# Minibinder variants against a Eucalyptus grandis Bet v I/Major latex protein domain-containing protein

Target sequence: MGDYIELSEKLNCPADGVFEFYSRQCYLFPTIMPTVFKEVKRIKPEGSERNWTFVNAASCGSWMDTVGPIDTENKSIKWTLLAGDVPLKSYKSLSVVHHFSISEGGCVAKVVLTFEKKHDHGPVPIDYMKVLCDMLRAVEEYVQNDTH

Starting binder sequence: MSEEEKELQRELLEAFIRIRRKPNSTLKEKFEKLLLLYEGLMEELRSGKSSEEEIEAQFKEVRSFIRSLQ

Backbone model:
């Protein structure tokens, strides 16, 4: 029914720091990636829904997601896209699972992008995977500079 | 849908993974061009307006481009 693409990247920073960023600090993405993200904010203070606004709206537009489940023991977080001008033109559904594990003085970050295409000949979402991977590199740099 | 399309998607993902593991600004630029070619091919397949010969030529072009990234 659905399909997926996945990629793992080795990060030279602690897994706990990356997980903390993804679980609690995503509002910082416009600060650490100002050429990509204009704003990331919760729709309601205690809600799981967020709105992401990209700097180049013509390319990526915006999306709304909901966060959950968050698994602190296994350091995994799921994002489910609820709406978006660009992402949902091609897909009936789109979700991301982030998983962070400790590895040889650092972290292995696994990104699993699961999707169901609207059309038989729709593209796989490599452009979104690229953004997700670029986010990992920005967070790596942030965590490296923030550690004492 | 087609076995050729599925195989192309796998090759594209493998090339993406390779470039991420050993990044190079020239390869990154080439990969962005590859994505444009791939997206164009998918649109031609979706539209159904191209002949089988035109589609096959585009598949060959995209695959040739993927091989050039090695």
């Amino acid at each position: 029914m659905g399909d997926y693409i996945e990629l793992s990247e080795k990060l030279n920073c602690p897994a706990d720091g990356v997980f903390e960023f993804y679980s609690r600090q995503c509002y910082l993405f416009p600060t650490i990636m100002p050429t990509v993200f204009k704003e990331v904010k919760r729709i309601k203070p205690e809600g799981s829904e967020r709105n992401w606004t990209f700097v180049n709206a013509a390319s990526c537009g915006s999306w709304m997601d909901t966060v959950g489940p968050i698994d602190t023991e296994n350091k995994s977080i799921k994002w489910t896209l609820l709406a978006g001008d660009v992402p949902l033109k091609s897909y009936k559904s789109l979700s991301v699972v982030h998983h962070f594990s400790i590895s040889e003085g650092g972290c292995v970050a696994k990104v699993v992008l699961t999707f169901e295409k609207k059309h038989d000949h729709g593209p796989v979402p490599i452009d979104y995977m690229k953004v997700l991977c670029d986010m990992l590199r920005a967070v790596e740099e942030y965590v490296q500079n923030d550690t004492h | 849908m087609s076995e050729e399309e599925k195989e192309l998607q796998r090759e594209l993902l493998e090339a993406f993974i390779r470039i991420r593991r050993k990044p190079n600004s020239t390869l990154k630029e080439k990969f962005e061009k590859l994505l444009l070619l791939y997206e164009g091919l998918m649109e031609e397949l979706r539209s159904g307006k191209s002949s089988e010969e035109e589609i096959e030529a585009q598949f060959k072009e995209v695959r040739s481009f993927i091989r050039s990234l090695q």

All structures and binding outcomes here were computed, and none was measured experimentally.

## The surface around target Ile126

Variant 1 introduced Lys28Met + Leu35Phe into helix 2 of the starting binder. Lys28 had no stable target contact, and Leu35 lay against target Ile126. Given these substitutions, the binder was predicted to bind better, and it became the reference. Met28 reached target Lys130, Phe35 covered target Ile126 and Asp127, and binder Met42 met target His121. Broader nonpolar coverage probably helped.

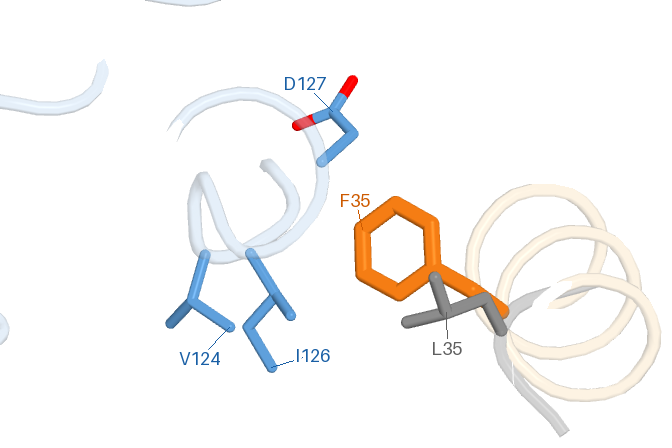
Leu35Phe near target Val124, Ile126 and Asp127, with the old side chain gray, the new one orange and target residues blue. Only one of the repeated predictions is pictured each time, with dashes for its possible hydrogen bonds; the discussion ignores those that don't recur across predictions.

Variant 2 carried Gln9Glu + Leu13Ile in helix 1, where Gln9 touched target Val124 and Leu13 touched target Ile126. The computed binding call was a gain, making this the reference. Binder Glu9 kept Val124 and added a salt bridge to target Lys117, while Ile13 spanned target Ile5, Val124 and Ile126. Charge pairing, a closer hydrophobic fit or both may have contributed.

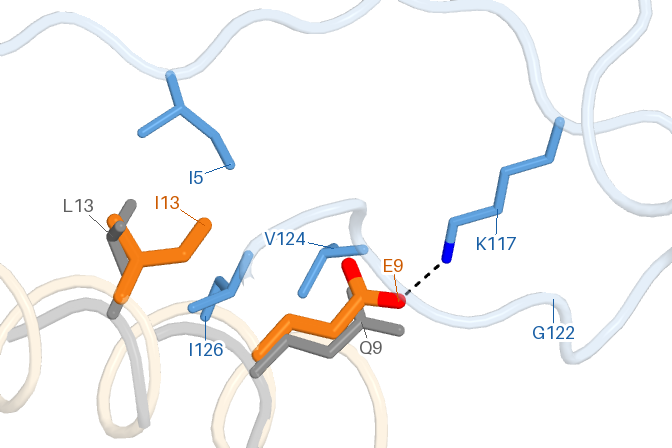
Gln9Glu + Leu13Ile near target Ile5, Lys117, Val124 and Ile126.

Variant 3, Ile17Ala + Met28Asp + Phe35Asn, replaced side chains resting on target Leu7, Lys130 and the Ile126/Asp127 pair, respectively. Binding was expected to fall sharply, and the reference stood. Ala17 scarcely reached Leu7, and binder Ile13 lost Ile126. Asp28 formed a salt bridge with Lys130 and Asn35 a hydrogen bond with Asp127, but these apparently could not replace the nonpolar packing.

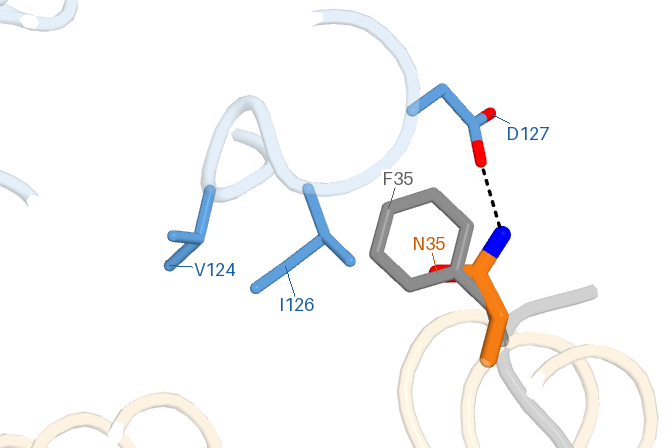
Phe35Asn near target Val124, Ile126 and Asp127.

## The His121 loop and the target helix

Variant 4 combined Glu5Gln + Leu27Lys. Glu5 packed against and hydrogen-bonded to target His121, whereas Leu27 had no lasting contact. The pair rendered the binder stickier in the prediction and was carried forward. Gln5 kept the hydrogen bond and added one to the backbone of target Asp120, plausibly because an amide can donate where a carboxylate cannot. Lys27 stayed off the target, though an indirect contribution remained possible.

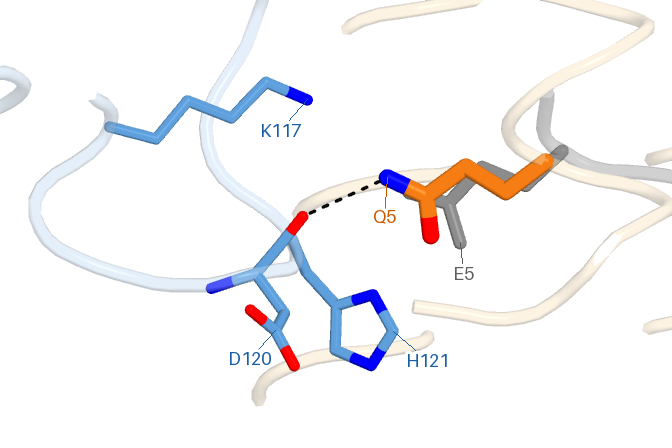
Glu5Gln near target Lys117, Asp120 and His121.

Variant 5 was Gln5Asp + Phe16Glu. Gln5 held those loop hydrogen bonds, and Phe16 sat among target Leu7, Ile126, Met129 and Lys130. With this pair, the binder was predicted to bind far worse, and neither substitution was kept. No reliable pose emerged. Placing a charge in the largely nonpolar site of Phe16 was a likely cause, although Asp5 was not examined alone.

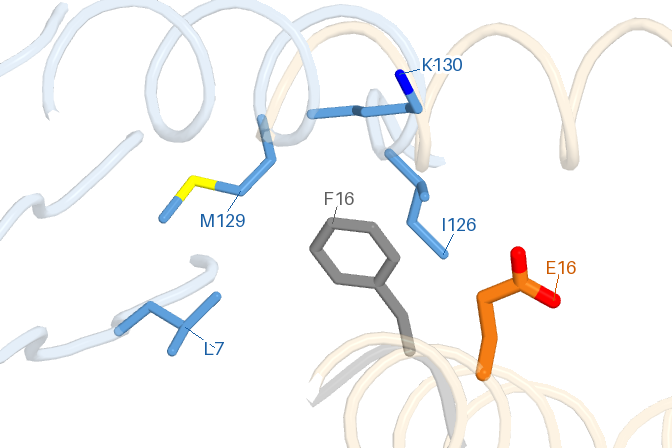
Phe16Glu, superposed on the reference pose, near target Leu7, Ile126, Met129 and Lys130.

Variant 6 introduced Glu32Phe + Glu39Lys + Lys60Ala. Glu32 grazed target Lys130, Glu39 lay near the like-charged target Asp127, and Lys60 in helix 3 made no steady contact. The predicted call was a gain, and this became the reference. Phe32 settled on target Ile126 and Lys130, while Lys39 touched target Pro123 and formed a salt bridge with Asp127; Ala60 remained uninvolved. Added packing and the exchange of repulsion for attraction were both plausible causes.

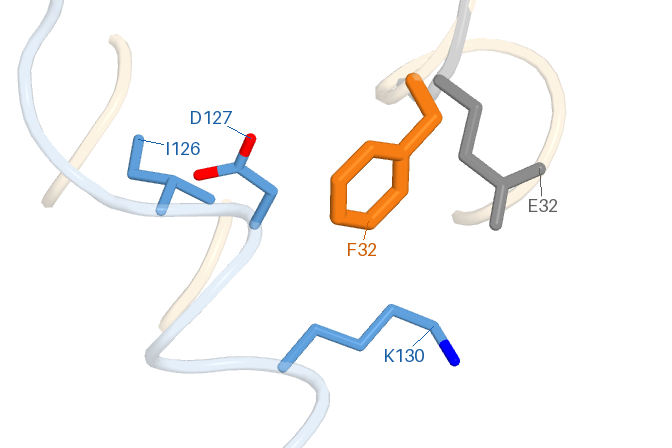
Glu32Phe near target Ile126, Asp127 and Lys130.

## The rim and aromatic center of the interface

Variant 7 carried Arg20Val + Arg21Gln + Asn24Asp. Arg20 packed against target Leu7 and Cys133, hydrogen-bonded to the Cys133 backbone, and formed salt bridges with target Glu9 and Asp134, despite nearby target Arg137. Arg21 and Asn24 had no stable contacts. Modelled binding fell steeply, so the reference was retained. The complex could not be placed with confidence. The combined shift toward negative charge near acidic target residues may have mattered, but no single substitution could be blamed.

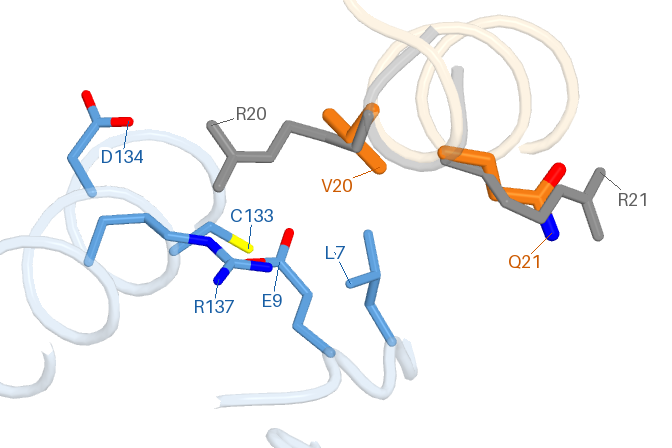
Arg20Val + Arg21Gln, superposed on the reference pose, near target Leu7, Glu9, Cys133, Asp134 and Arg137.

Variant 8, Arg46Ala + Ser68Ala, replaced an arginine that only brushed target His121 and a serine with no persistent contact. The modelled binder was about as sticky as the reference, which stayed in place. Ala46 packed against His121, while binder Gln5 lost its hydrogen bond to that residue and binder Met1 gained a backbone hydrogen bond to target Asp120. These peripheral shifts perhaps balanced out.

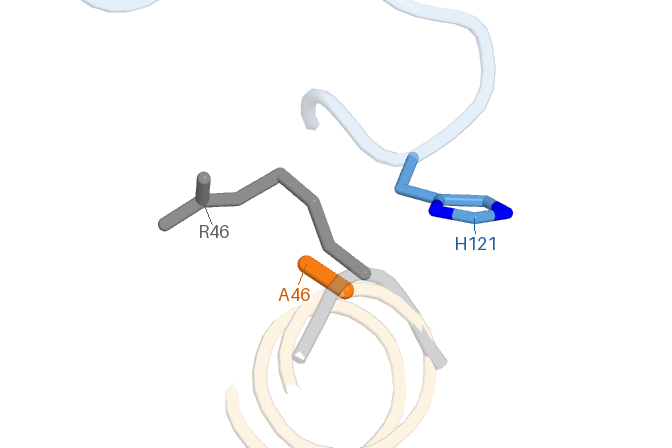
Arg46Ala near target His121.

Variant 9 combined Gln5Asn + Phe35Leu, shortening the partner of target Asp120 and His121 and removing the ring over target Ile126 and Asp127. So altered, the binder was expected to bind much worse, and it was set aside. Asn5 made no stable contact, and Leu35 retained only Ile126. Binder Tyr38 also lost its hold on target Pro123 and Val124, suggesting that the smaller side chains loosened the grip along the loop.

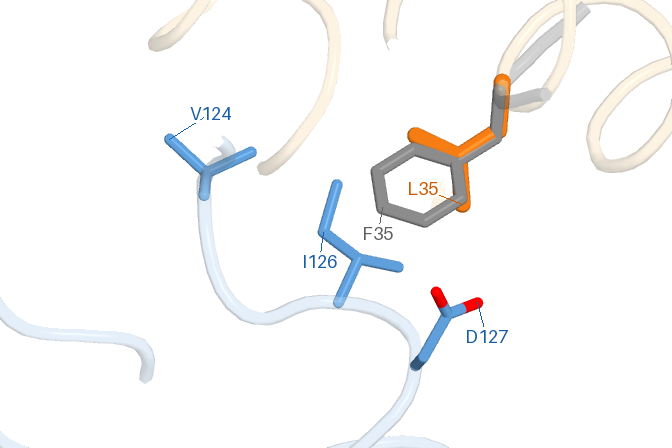
Phe35Leu near target Val124, Ile126 and Asp127.

Variant 10 was Ile13Met + Arg20Lys. Ile13 contacted target Ile5, Val124 and Ile126, and Arg20 linked target Glu9, Cys133 and Asp134. The computed call was a loss, leaving the reference unchanged. Met13 kept the same partners. Lys20 preserved its packing and the Glu9 salt bridge but lacked the bonds to Asp134 and the Cys133 backbone, and binder Lys39 lost its bridge to target Asp127. Fewer polar links or the greater flexibility of methionine could have been responsible.

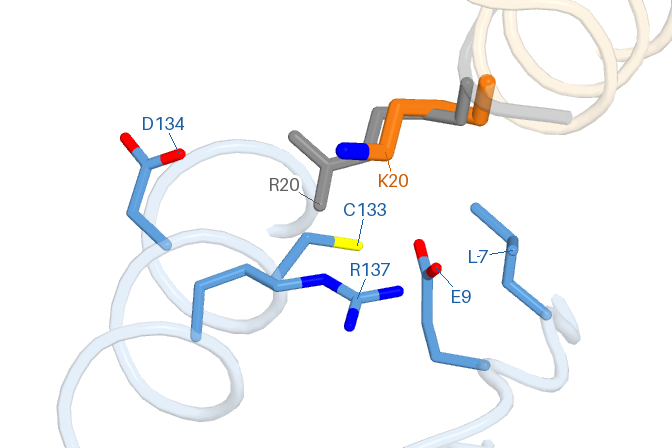
Arg20Lys near target Leu7, Glu9, Cys133, Asp134 and Arg137.

Variant 11 introduced Phe32Tyr + Tyr38Glu. Phe32 covered target Ile126 and Lys130, while Tyr38 lay against target Pro123 and Val124 and hydrogen-bonded to the Val124 backbone. Binding was expected to drop greatly, and the pair was discarded. No dependable binding geometry was found. Trading the Tyr38 ring for a charge was the more drastic change and the likelier cause, though it was not isolated.

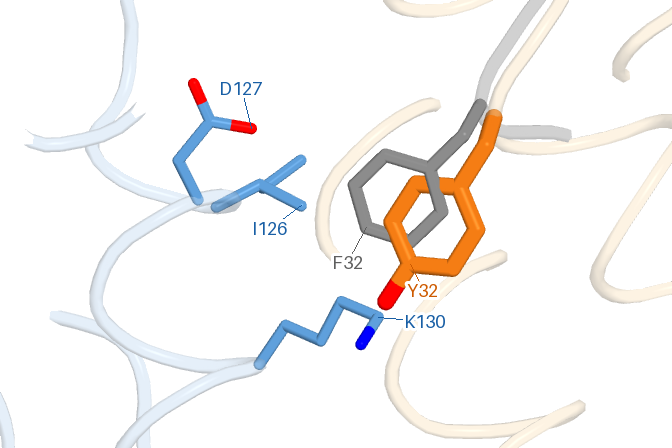
Phe32Tyr near target Ile126, Asp127 and Lys130.

## Binder position 20 and the patch around target Cys133

Variant 12 carried Glu9Asp + Arg20Val. Binder Glu9 contacted target Lys117 and Val124, and Arg20 bridged target Glu9 and Asp134. The pair made the binder less sticky in the prediction and was not kept. Asp9 retained both partners, whereas Val20 only packed against target Leu7 and Cys133. The missing polar bonds or poorer geometry with the shorter aspartate may have contributed.

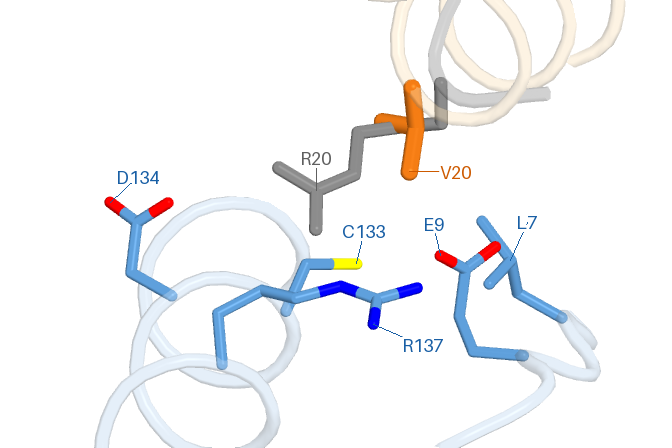
Arg20Val near target Leu7, Glu9, Cys133, Asp134 and Arg137.

Variant 13, Arg20Asn + Phe35Gln, altered that same arginine and the ring on target Ile126 and Asp127. Given these amides, the binder was predicted to bind worse, so the reference held. Asn20 hydrogen-bonded to target Glu9 and touched target Cys133. Gln35 touched Ile126 and hydrogen-bonded to Asp127, but binder Phe32 lost Ile126. As in variant 3, a polar group at position 35 seemed a poor replacement for the ring.

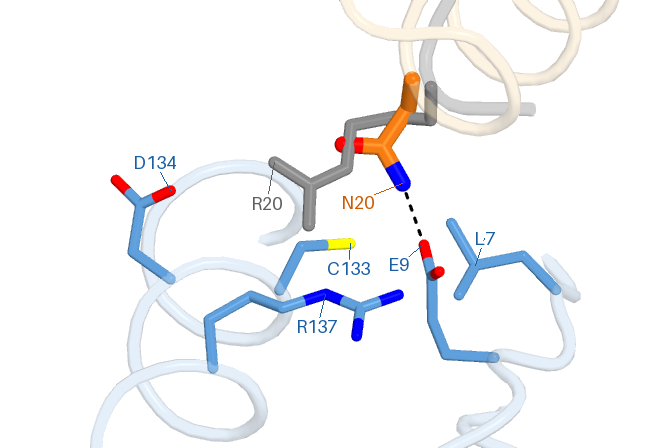
Arg20Asn near target Leu7, Glu9, Cys133, Asp134 and Arg137.

Variant 14 combined Arg20Val + Arg46Ala + Glu56Gln. Arg20 held its salt bridges, Arg46 skimmed target His121, and Glu56 had no steady contact. The predicted call was essentially no change, and the reference remained. Val20 packed against target Leu7 and Cys133, Ala46 met His121, and Gln56 stayed clear. The polar bonds of Arg20 thus appeared dispensable here, suggesting that the accompanying substitutions mattered in variants 7 and 12.

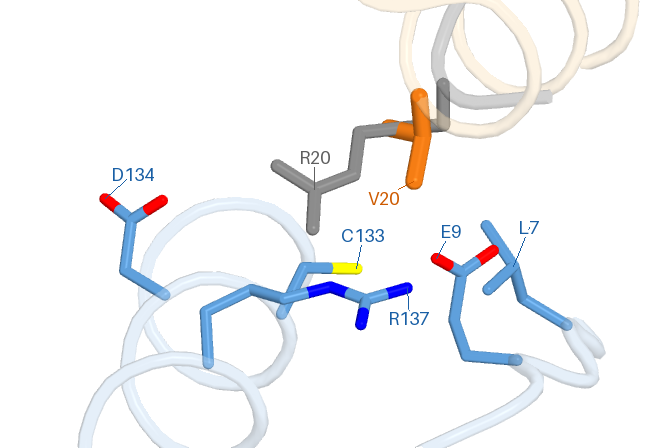
Arg20Val near target Leu7, Glu9, Cys133, Asp134 and Arg137.

Variant 15 was Arg20Met + Phe31Leu, replacing the arginine beside target Cys133 and a ring that touched target Ile126. Computed binding fell, and the variant was dropped. Met20 kept the packing against target Leu7 and Cys133, but Leu31 left the interface. Binder Ile13 and Phe32 also lost Ile126, so Phe31 may have supported the surrounding hydrophobic cluster.

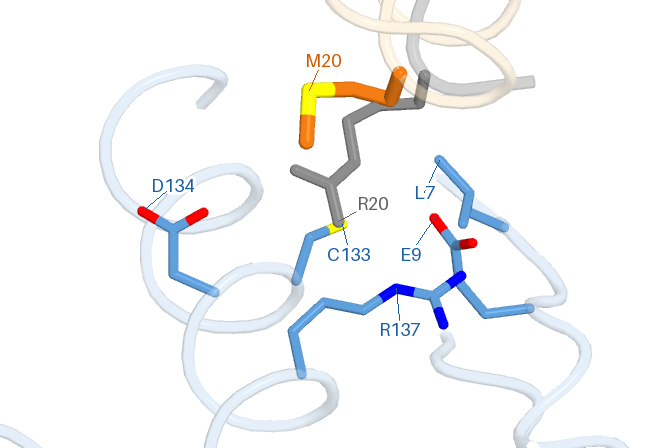
Arg20Met near target Leu7, Glu9, Cys133, Asp134 and Arg137.

Variant 16 introduced Phe16Met + Arg20Ile. Phe16 contacted target Leu7, Ile126, Met129 and Lys130, with Arg20 adjacent on Leu7 and Cys133. The pair rendered the modelled binder far less sticky and was not adopted. The pose shifted: Met16 touched only Ile126, Ile20 moved onto Leu7, Met129 and Lys130, and binder Gln5 lost its loop hydrogen bonds. Together with variant 5, this suggested that the Phe16 ring helped position the binder.

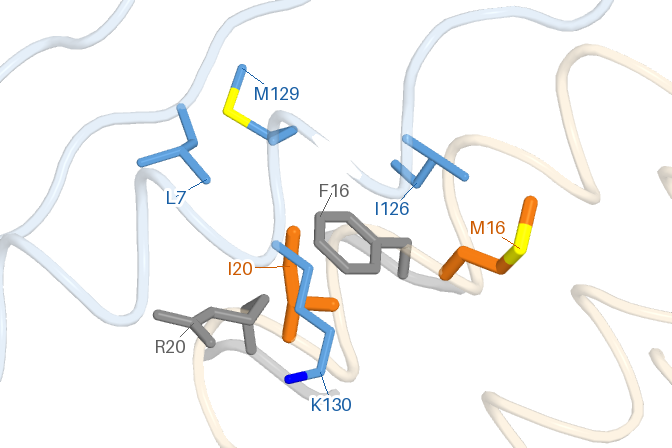
Phe16Met + Arg20Ile, with the reference binder superposed on the new pose, near target Leu7, Ile126, Met129 and Lys130.

## The interface as a whole

The best design was variant 6, which accumulated the substitutions of variants 1, 2, 4 and 6. It was predicted to bind far better than the starting binder, with a confidently modelled interface.

Final binder sequence: MSEEQKELERELIEAFIRIRRKPNSTKMEKFFKLFLLYKGLMEELRSGKSSEEEIEAQFAEVRSFIRSLQ

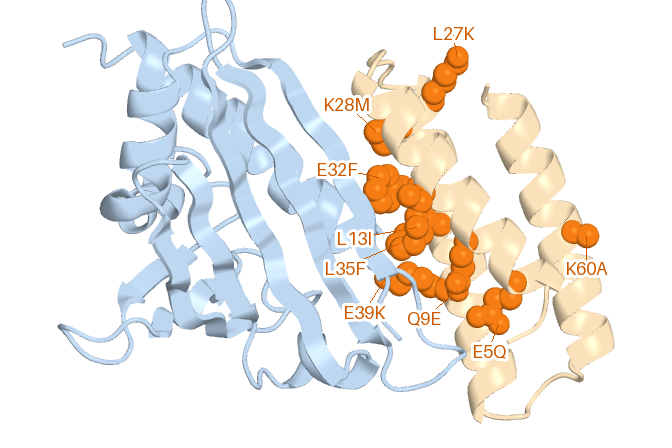
The final complex, with the target pale blue, the binder pale orange and side chains differing from the start as orange spheres.

The predictions favored a hydrophobic cluster around target Ile126, built from binder Ile13 and phenylalanines at 16, 31, 32 and 35, with binder Ile17 on target Leu7. Along the target loop, they favored binder Tyr38 at Pro123 and Val124, and a full-length glutamine at binder position 5 for Asp120 and His121. Complementary charges suited the rim: binder Glu9 opposite target Lys117, and binder Lys39 opposite target Asp127. Arginine was never bettered at binder position 20, although valine was tolerated in one combination, and position 46 accepted alanine.

Because substitutions always came in groups, these individual preferences remained inferences. The predictions most consistently disfavored variants that exchanged interface aromatic rings for smaller, polar or charged side chains, even where new hydrogen bonds formed.